A phenylalanine on a helical face of the target, an archaeal HEPN domain-containing protein, marked the binding site, with a proline and a methionine nearby and charged side chains around them. A 77-residue minibinder met this face with four strands. The structures and binding effects described here, however plausible, were computed and not measured.

Target sequence: MDEKEQILRENFEEYFSSAEEELKKNKFNSATTLFFKAICAGIDLFLLKKEGEVPSSHTHRFRIVQDRHPELYAIIDKDFPFYQDSYTKKMDEEAAEMMREDAERIKELSEERKQGQGNI

Starting binder: NPVDLDAALNLEEFAQDFIDEAGNLITVFARRDDGKITVWVIARDPRGNIKSYSRRVFAADDPRARAIVAEMIRRAQ

Predicted complex (target, then binder):
Amino acid sequence: MDEKEQILRENFEEYFSSAEEELKKNKFNSATTLFFKAICAGIDLFLLKKEGEVPSSHTHRFRIVQDRHPELYAIIDKDFPFYQDSYTKKMDEEAAEMMREDAERIKELSEERKQGQGNI
Amino acid sequence: NPVDLDAALNLEEFAQDFIDEAGNLITVFARRDDGKITVWVIARDPRGNIKSYSRRVFAADDPRARAIVAEMIRRAQ
Repeated sequence: MDEKEQILRENFEEYFSSAEEELKKNKFNSATTLFFKAICAGIDLFLLKKEGEVPSSHTHRFRIVQDRHPELYAIIDKDFPFYQDSYTKKMDEEAAEMMREDAERIKELSEERKQGQGNI
Repeated sequence: NPVDLDAALNLEEFAQDFIDEAGNLITVFARRDDGKITVWVIARDPRGNIKSYSRRVFAADDPRARAIVAEMIRRAQ
């Protein structure tokens, strides 16, 4: 339990801090890609903490959040096309900033206790 | 305007999409934080490619917010 959770936390922080460094250098494609990786790590942290398991693939992650976590799904459904674009199109600062804001929100959701673990 | 602007500007988080007459998927996403509202309007063409996107940040009580978001939606279509 602690080991998987700790790895996911460390992965989130590594991707997020690297993305912020790229953003400061105006490398918006790299920043967008790395913020999306942070988003995925944060969703997996959320799922580990709330459901005890992590997704086995990107497709599995999308299906789980679409079915059971509409608040997460609204975020990743919006962000995924920007992530895809970051491989083949020039991204701008607004796209990278959206990804940063969303990564921060996902981290907040992964740390919230009001989802009823142990207190309902 | 097919988007519930009252919900978009008053809920802590809001997401709604619709298909316009040309077949574009228009998504409105809004989030309240720290006395501000951030609004995104994103258009995807019928093939799923991003056609356009825009972002605005308002004070939570900005009287112009409804009109500005309605215009963002109009321009996205």

Each mutant of the binder was compared with the parent sequence, meaning the best design up to that point.

## Mutant 1: I42→E and I50→L

The binder's I42, on strand 3, lay against target K78 and the phenylalanine, F82, while its loop residue I50 touched target P81 and F82. Predicted binding was far weaker, and no reliable pose emerged. Burying a carboxylate beside F82 was a plausible cause, although the two mutations were not separated.

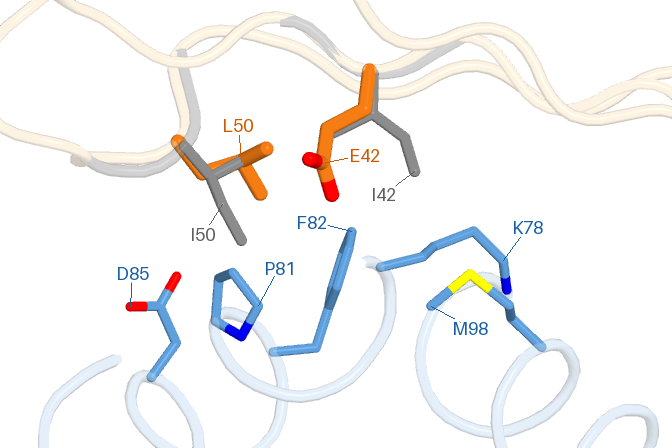
I42→E and I50→L overlaid on the parent pose near target K78, P81 and F82, with old side chains gray, new ones orange and target residues blue. In every panel, a dashed line is a polar contact in that particular model; the text follows the consensus of the predictions, so the two can differ.

## Mutant 2: W40→N and I50→D

W40, on binder strand 3, covered target E94 and M98, and I50 met target P81 and F82. This mutant came out far behind in the prediction and could not be placed with confidence. Both mutations replaced nonpolar surface with small polar groups, so either could have been responsible.

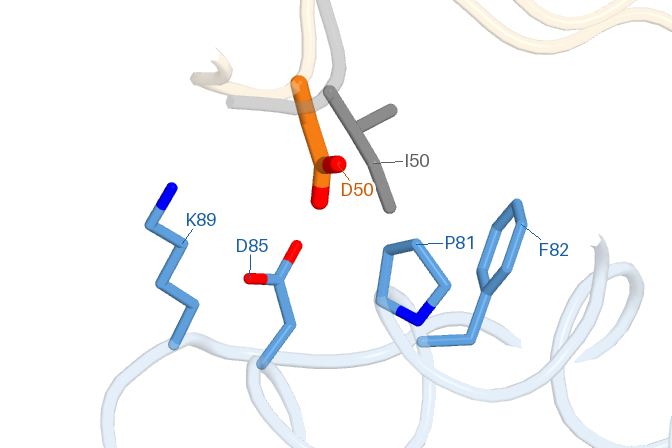
I50→D overlaid on the parent pose near target P81, F82 and D85.

## Mutant 3: E13→R

On binder strand 1, E13 formed a salt bridge with target R105. Reversing its charge was predicted to weaken binding greatly. The pose became uncertain, probably because attraction to R105 had turned into repulsion.

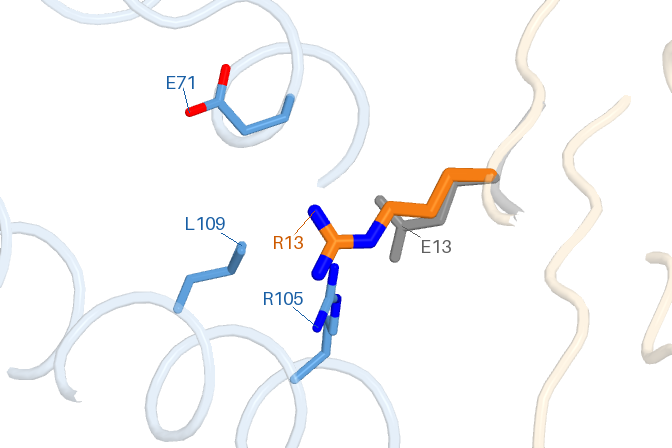
E13→R overlaid on the parent pose near target E71, R105 and L109.

## Mutant 4: F29→Y and I42→Y

F29, on binder strand 2, nestled against target A74, I75 and K78, and I42 against target K78 and F82. The two tyrosines were expected to reduce affinity sharply. No dependable pose remained; an added hydroxyl at 29 or a bulky ring at 42 may have crowded the interface.

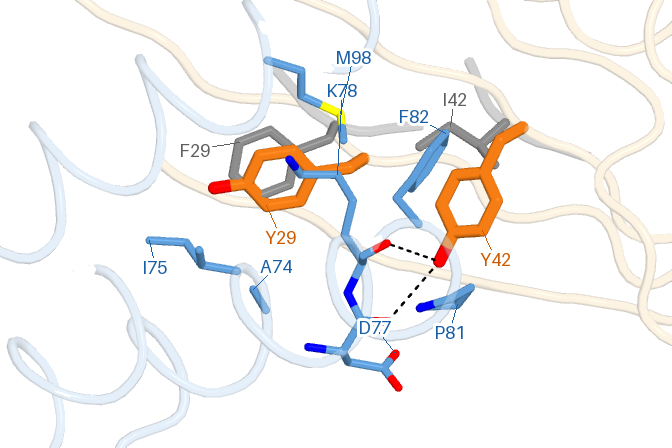
F29→Y and I42→Y with target A74, I75, K78 and F82.

## Mutant 5: E13→T and I50→L

The binder's E13 paired with target R105, and its I50 rested on target P81 and F82. The mutant fell far behind in the prediction, without a convincing pose. Threonine cannot form a salt bridge, which offered an explanation consistent with E13→R, though this pair alone could not assign the blame.

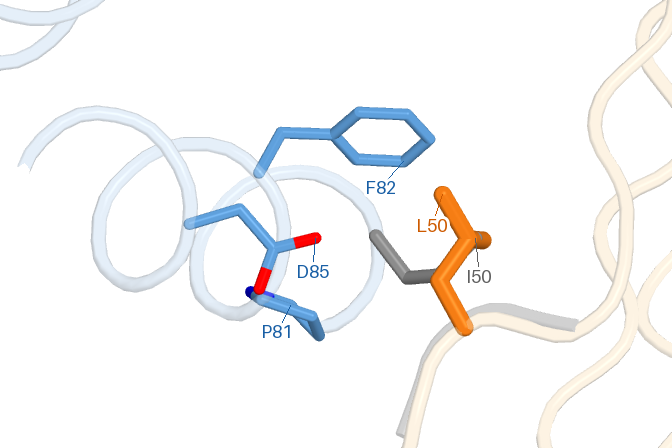
I50→L overlaid on the parent pose near target P81, F82 and D85.

## Mutant 6: D17→K and Y53→L

D17, on binder strand 1, sat near the like charge of target D77. Y53, on strand 4, touched target F82, D92 and A95 and hydrogen-bonded to D92. Predicted binding was stronger, and this mutant became the parent sequence.

K17 took over a salt bridge to target D77 from binder R44. L53 lost the hydrogen bond but fitted against target F82, E94 and A95, while binder N49 gained a hydrogen bond to target K89. Turning repulsion into attraction probably helped, but the leucine may also have contributed.

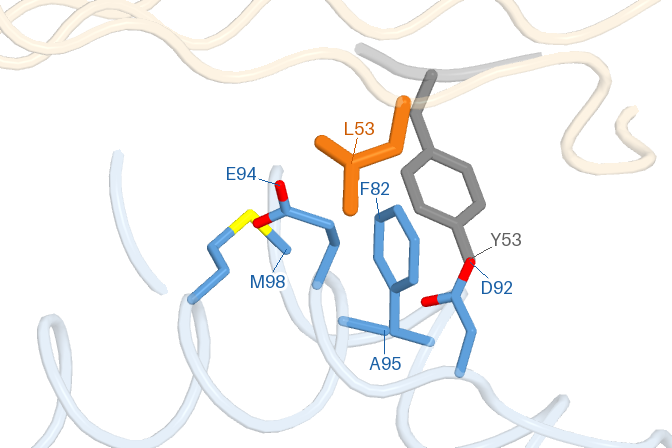
Y53→L with target F82, D92, E94 and A95.

## Mutant 7: A15→R

A15, on binder strand 1, only grazed target A74. Arginine here was predicted to weaken binding severely and left the pose unresolved. There may have been room for only a small side chain so close to the helix.

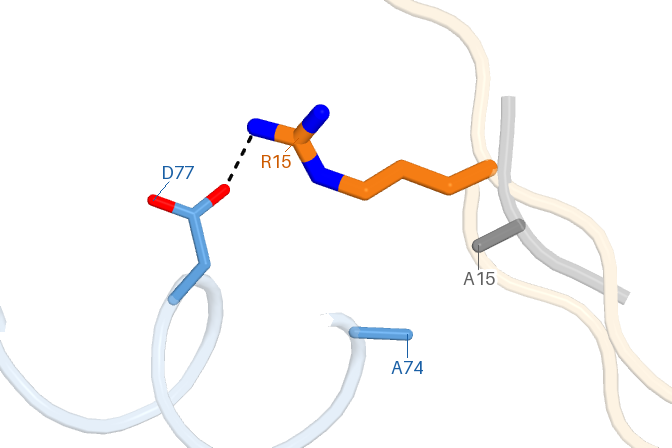
A15→R with target A74 and D77.

## Mutant 8: W40→F

In the parent sequence, W40 spanned target M98 and E101. Phenylalanine came out behind in the prediction. It still touched M98 but no longer reached E101, suggesting that the breadth of the indole ring mattered.

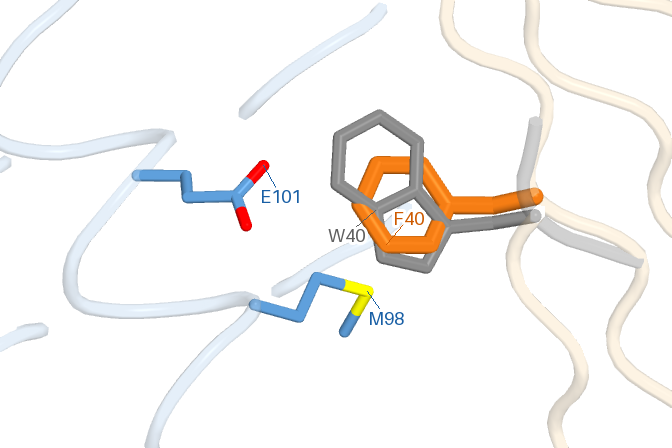
W40→F with target M98 and E101.

## Mutant 9: R31→E

R31, on binder strand 2, bridged to target D102 while lying near two positive target residues, K78 and R105, and leaning on the latter. With glutamate, predicted binding was far weaker. No reliable pose was found. Pairing with D102 apparently outweighed the nearby like charges, and glutamate would repel that aspartate.

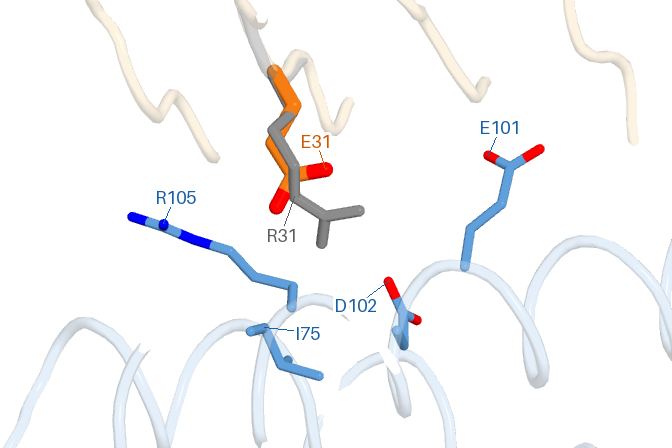
R31→E overlaid on the parent pose near target D102 and R105.

## Mutant 10: R44→K

R44, on binder strand 3, rested against target P81. Lysine left predicted binding essentially unchanged and was not adopted. It only brushed P81, and the hydrogen bond from binder N49 to target K89 disappeared, so neither contact seemed decisive.

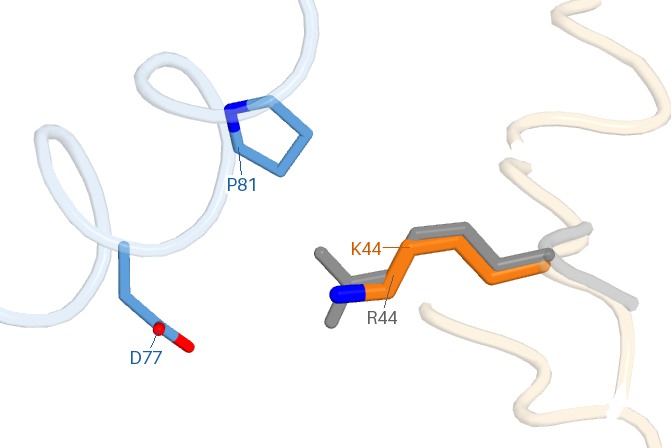
R44→K with target D77 and P81.

## Mutant 11: I42→V and L53→Y

The binder's I42 touched target K78, F82 and M98, and its L53 met target F82, E94 and A95. Together the mutations were expected to reduce affinity. Tyrosine regained its hydrogen bond to target D92, and binder R55 added a backbone hydrogen bond to target E94, but valine fell short of M98. The lost packing may have outweighed the polar gains.

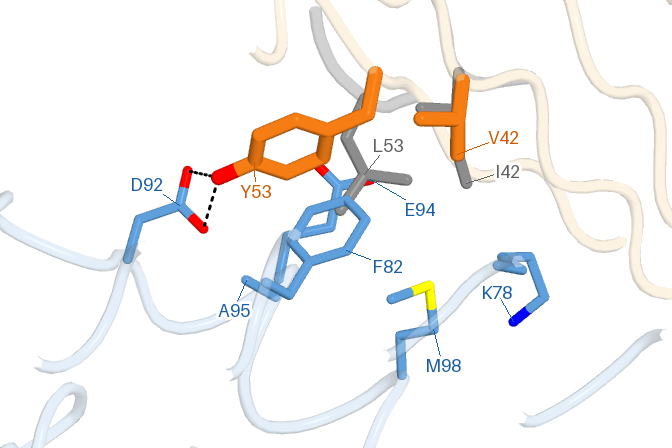
I42→V and L53→Y with target F82, D92 and M98.

## Mutant 12: W40→D and R55→K

The binder's W40 covered target M98 and E101, and R55, on its fourth strand, formed a salt bridge with E101. The prediction put this mutant far behind. K55 kept the bridge, and new ones joined D40 to target K78 and binder R44 to target D85. Ion pairs, which pay for shedding water, apparently could not replace the tryptophan's packing.

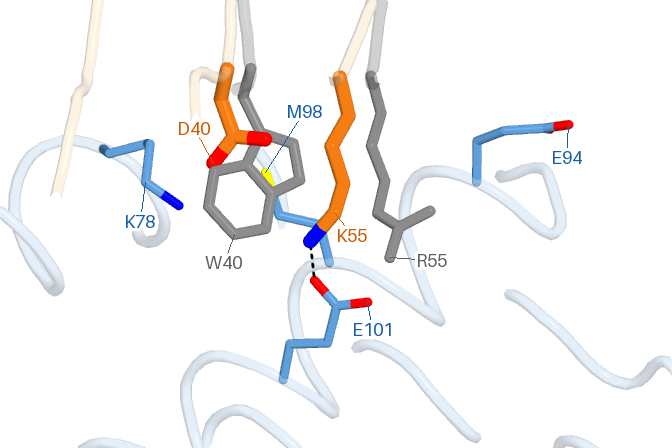
W40→D and R55→K with target K78, M98 and E101.

## Mutant 13: R31→D and W40→V

In the parent sequence, R31 paired with target D102, and W40 lay across target M98 and E101. Replacing both was predicted to weaken binding greatly, and no trustworthy pose resulted. An acid facing D102 and the missing indole were both likely liabilities.

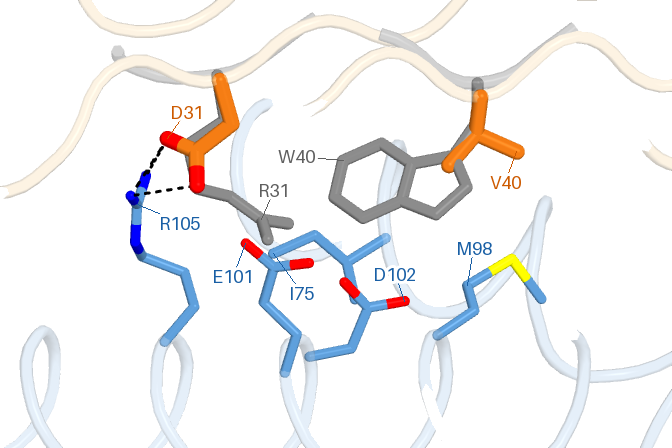
R31→D and W40→V with target M98, E101 and D102.

## Mutant 14: I42→V and R55→K

The binder's I42 reached target K78, F82 and M98, while its R55 bridged to target E101. Predicted binding was weaker. Lysine preserved the bridge, but valine again lost M98, which pointed to the shorter side chain at 42 without isolating it.

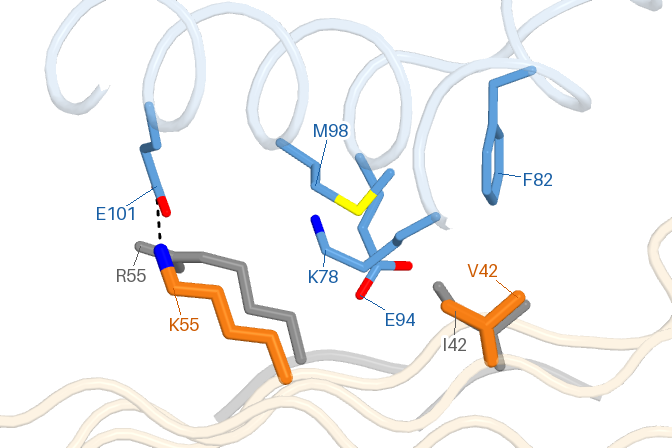
I42→V and R55→K with target F82, M98 and E101.

## Mutant 15: D33→R

D33, on binder strand 2, lay close to another acid, target E108. Arginine was expected to enhance affinity and joined the parent sequence. It formed a salt bridge with E108, so the gain most likely came from exchanging repulsion for attraction.

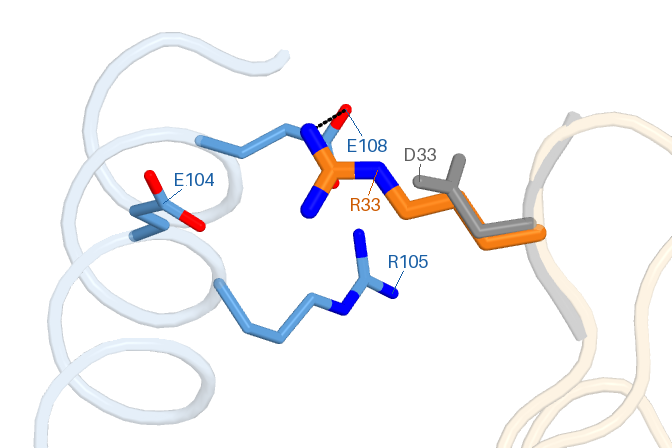
D33→R with target E104, R105 and E108.

## Mutant 16: I50→L and F58→I

The binder's I50 touched target P81 and F82, whereas F58, on strand 4, had no persistent contact with the target. The mutant came out ahead in the prediction, and both mutations were kept. L50 retained only F82, and binder R44 gained a salt bridge to target D85. A small shift around the loop may have helped, but the contacts did not show which mutation mattered.

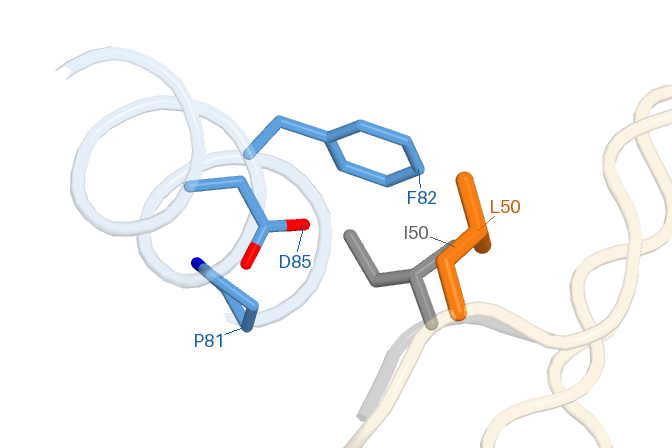
I50→L with target P81, F82 and D85.

## Mutant 17: E12→N and R31→E

E12, in a binder loop, skimmed target R105, while R31 leaned on R105 and bridged to target D102. Predicted binding was much weaker. N12 made no lasting contact, and E31 paired with R105 instead of D102.

Elsewhere, binder E13 met target E71, binder R33 approached the like charge of R105, binder W40 moved from target E101 to E94, and binder I42 lost target M98. As in mutant 9, the acid at 31 was the probable cause.

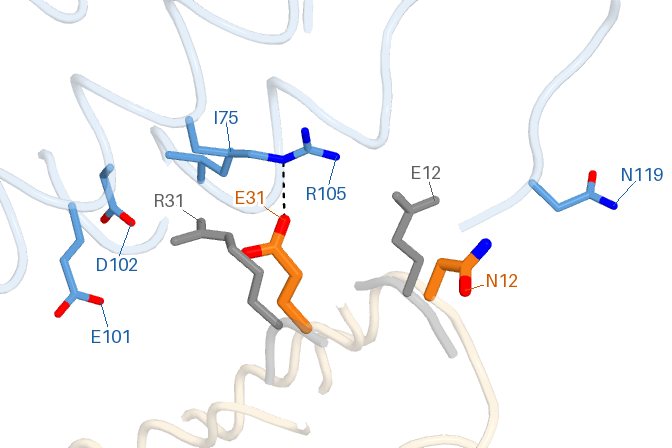
E12→N and R31→E with target E101, D102 and R105.

## What the target wanted

The best design was mutant 16, which carried D17→K, D33→R, I50→L, Y53→L and F58→I. Its predicted binding was far stronger than that of the starting binder, and its modelled pose was well defined.

Final binder: NPVDLDAALNLEEFAQKFIDEAGNLITVFARRRDGKITVWVIARDPRGNLKSLSRRVIAADDPRARAIVAEMIRRAQ

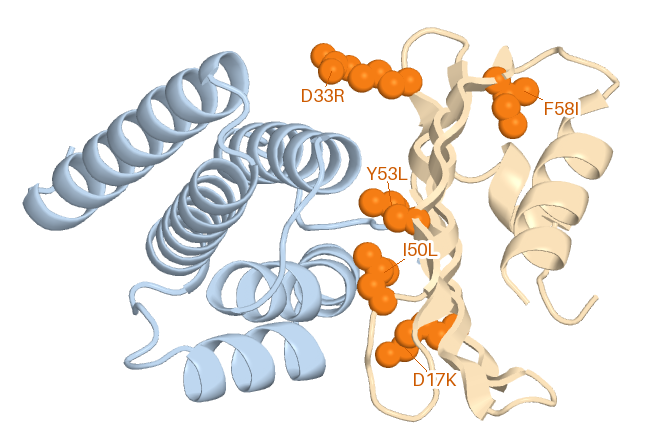
The final complex, with the target pale blue, the binder pale orange and side chains that differ from the start as orange spheres.

The predictions favored a closely fitted nonpolar centre: binder F29 against target A74, I75 and K78, a broad tryptophan at 40 over target M98 and E101, and an isoleucine at 42 reaching target K78, F82 and M98. Leucines at binder positions 50 and 53 also met F82, although neither was tested alone.

Around that centre they favored complementary charges. The binder had an acid at 13 for target R105, and basic side chains at 17, 31, 33 and 55 for target D77, D102, E108 and E101, respectively. Binder position 44 accepted arginine or lysine.

The predictions argued against an acid at 31, loss of the acid at 13, arginine at 15 and smaller side chains at 40. Mutants carrying glutamate, tyrosine or valine at 42, tyrosine at 29 or aspartate at 50 also fell behind, always alongside a second mutation. Extra salt bridges and hydrogen bonds did not rescue predicted binding in any mutant that gave up packing against target M98.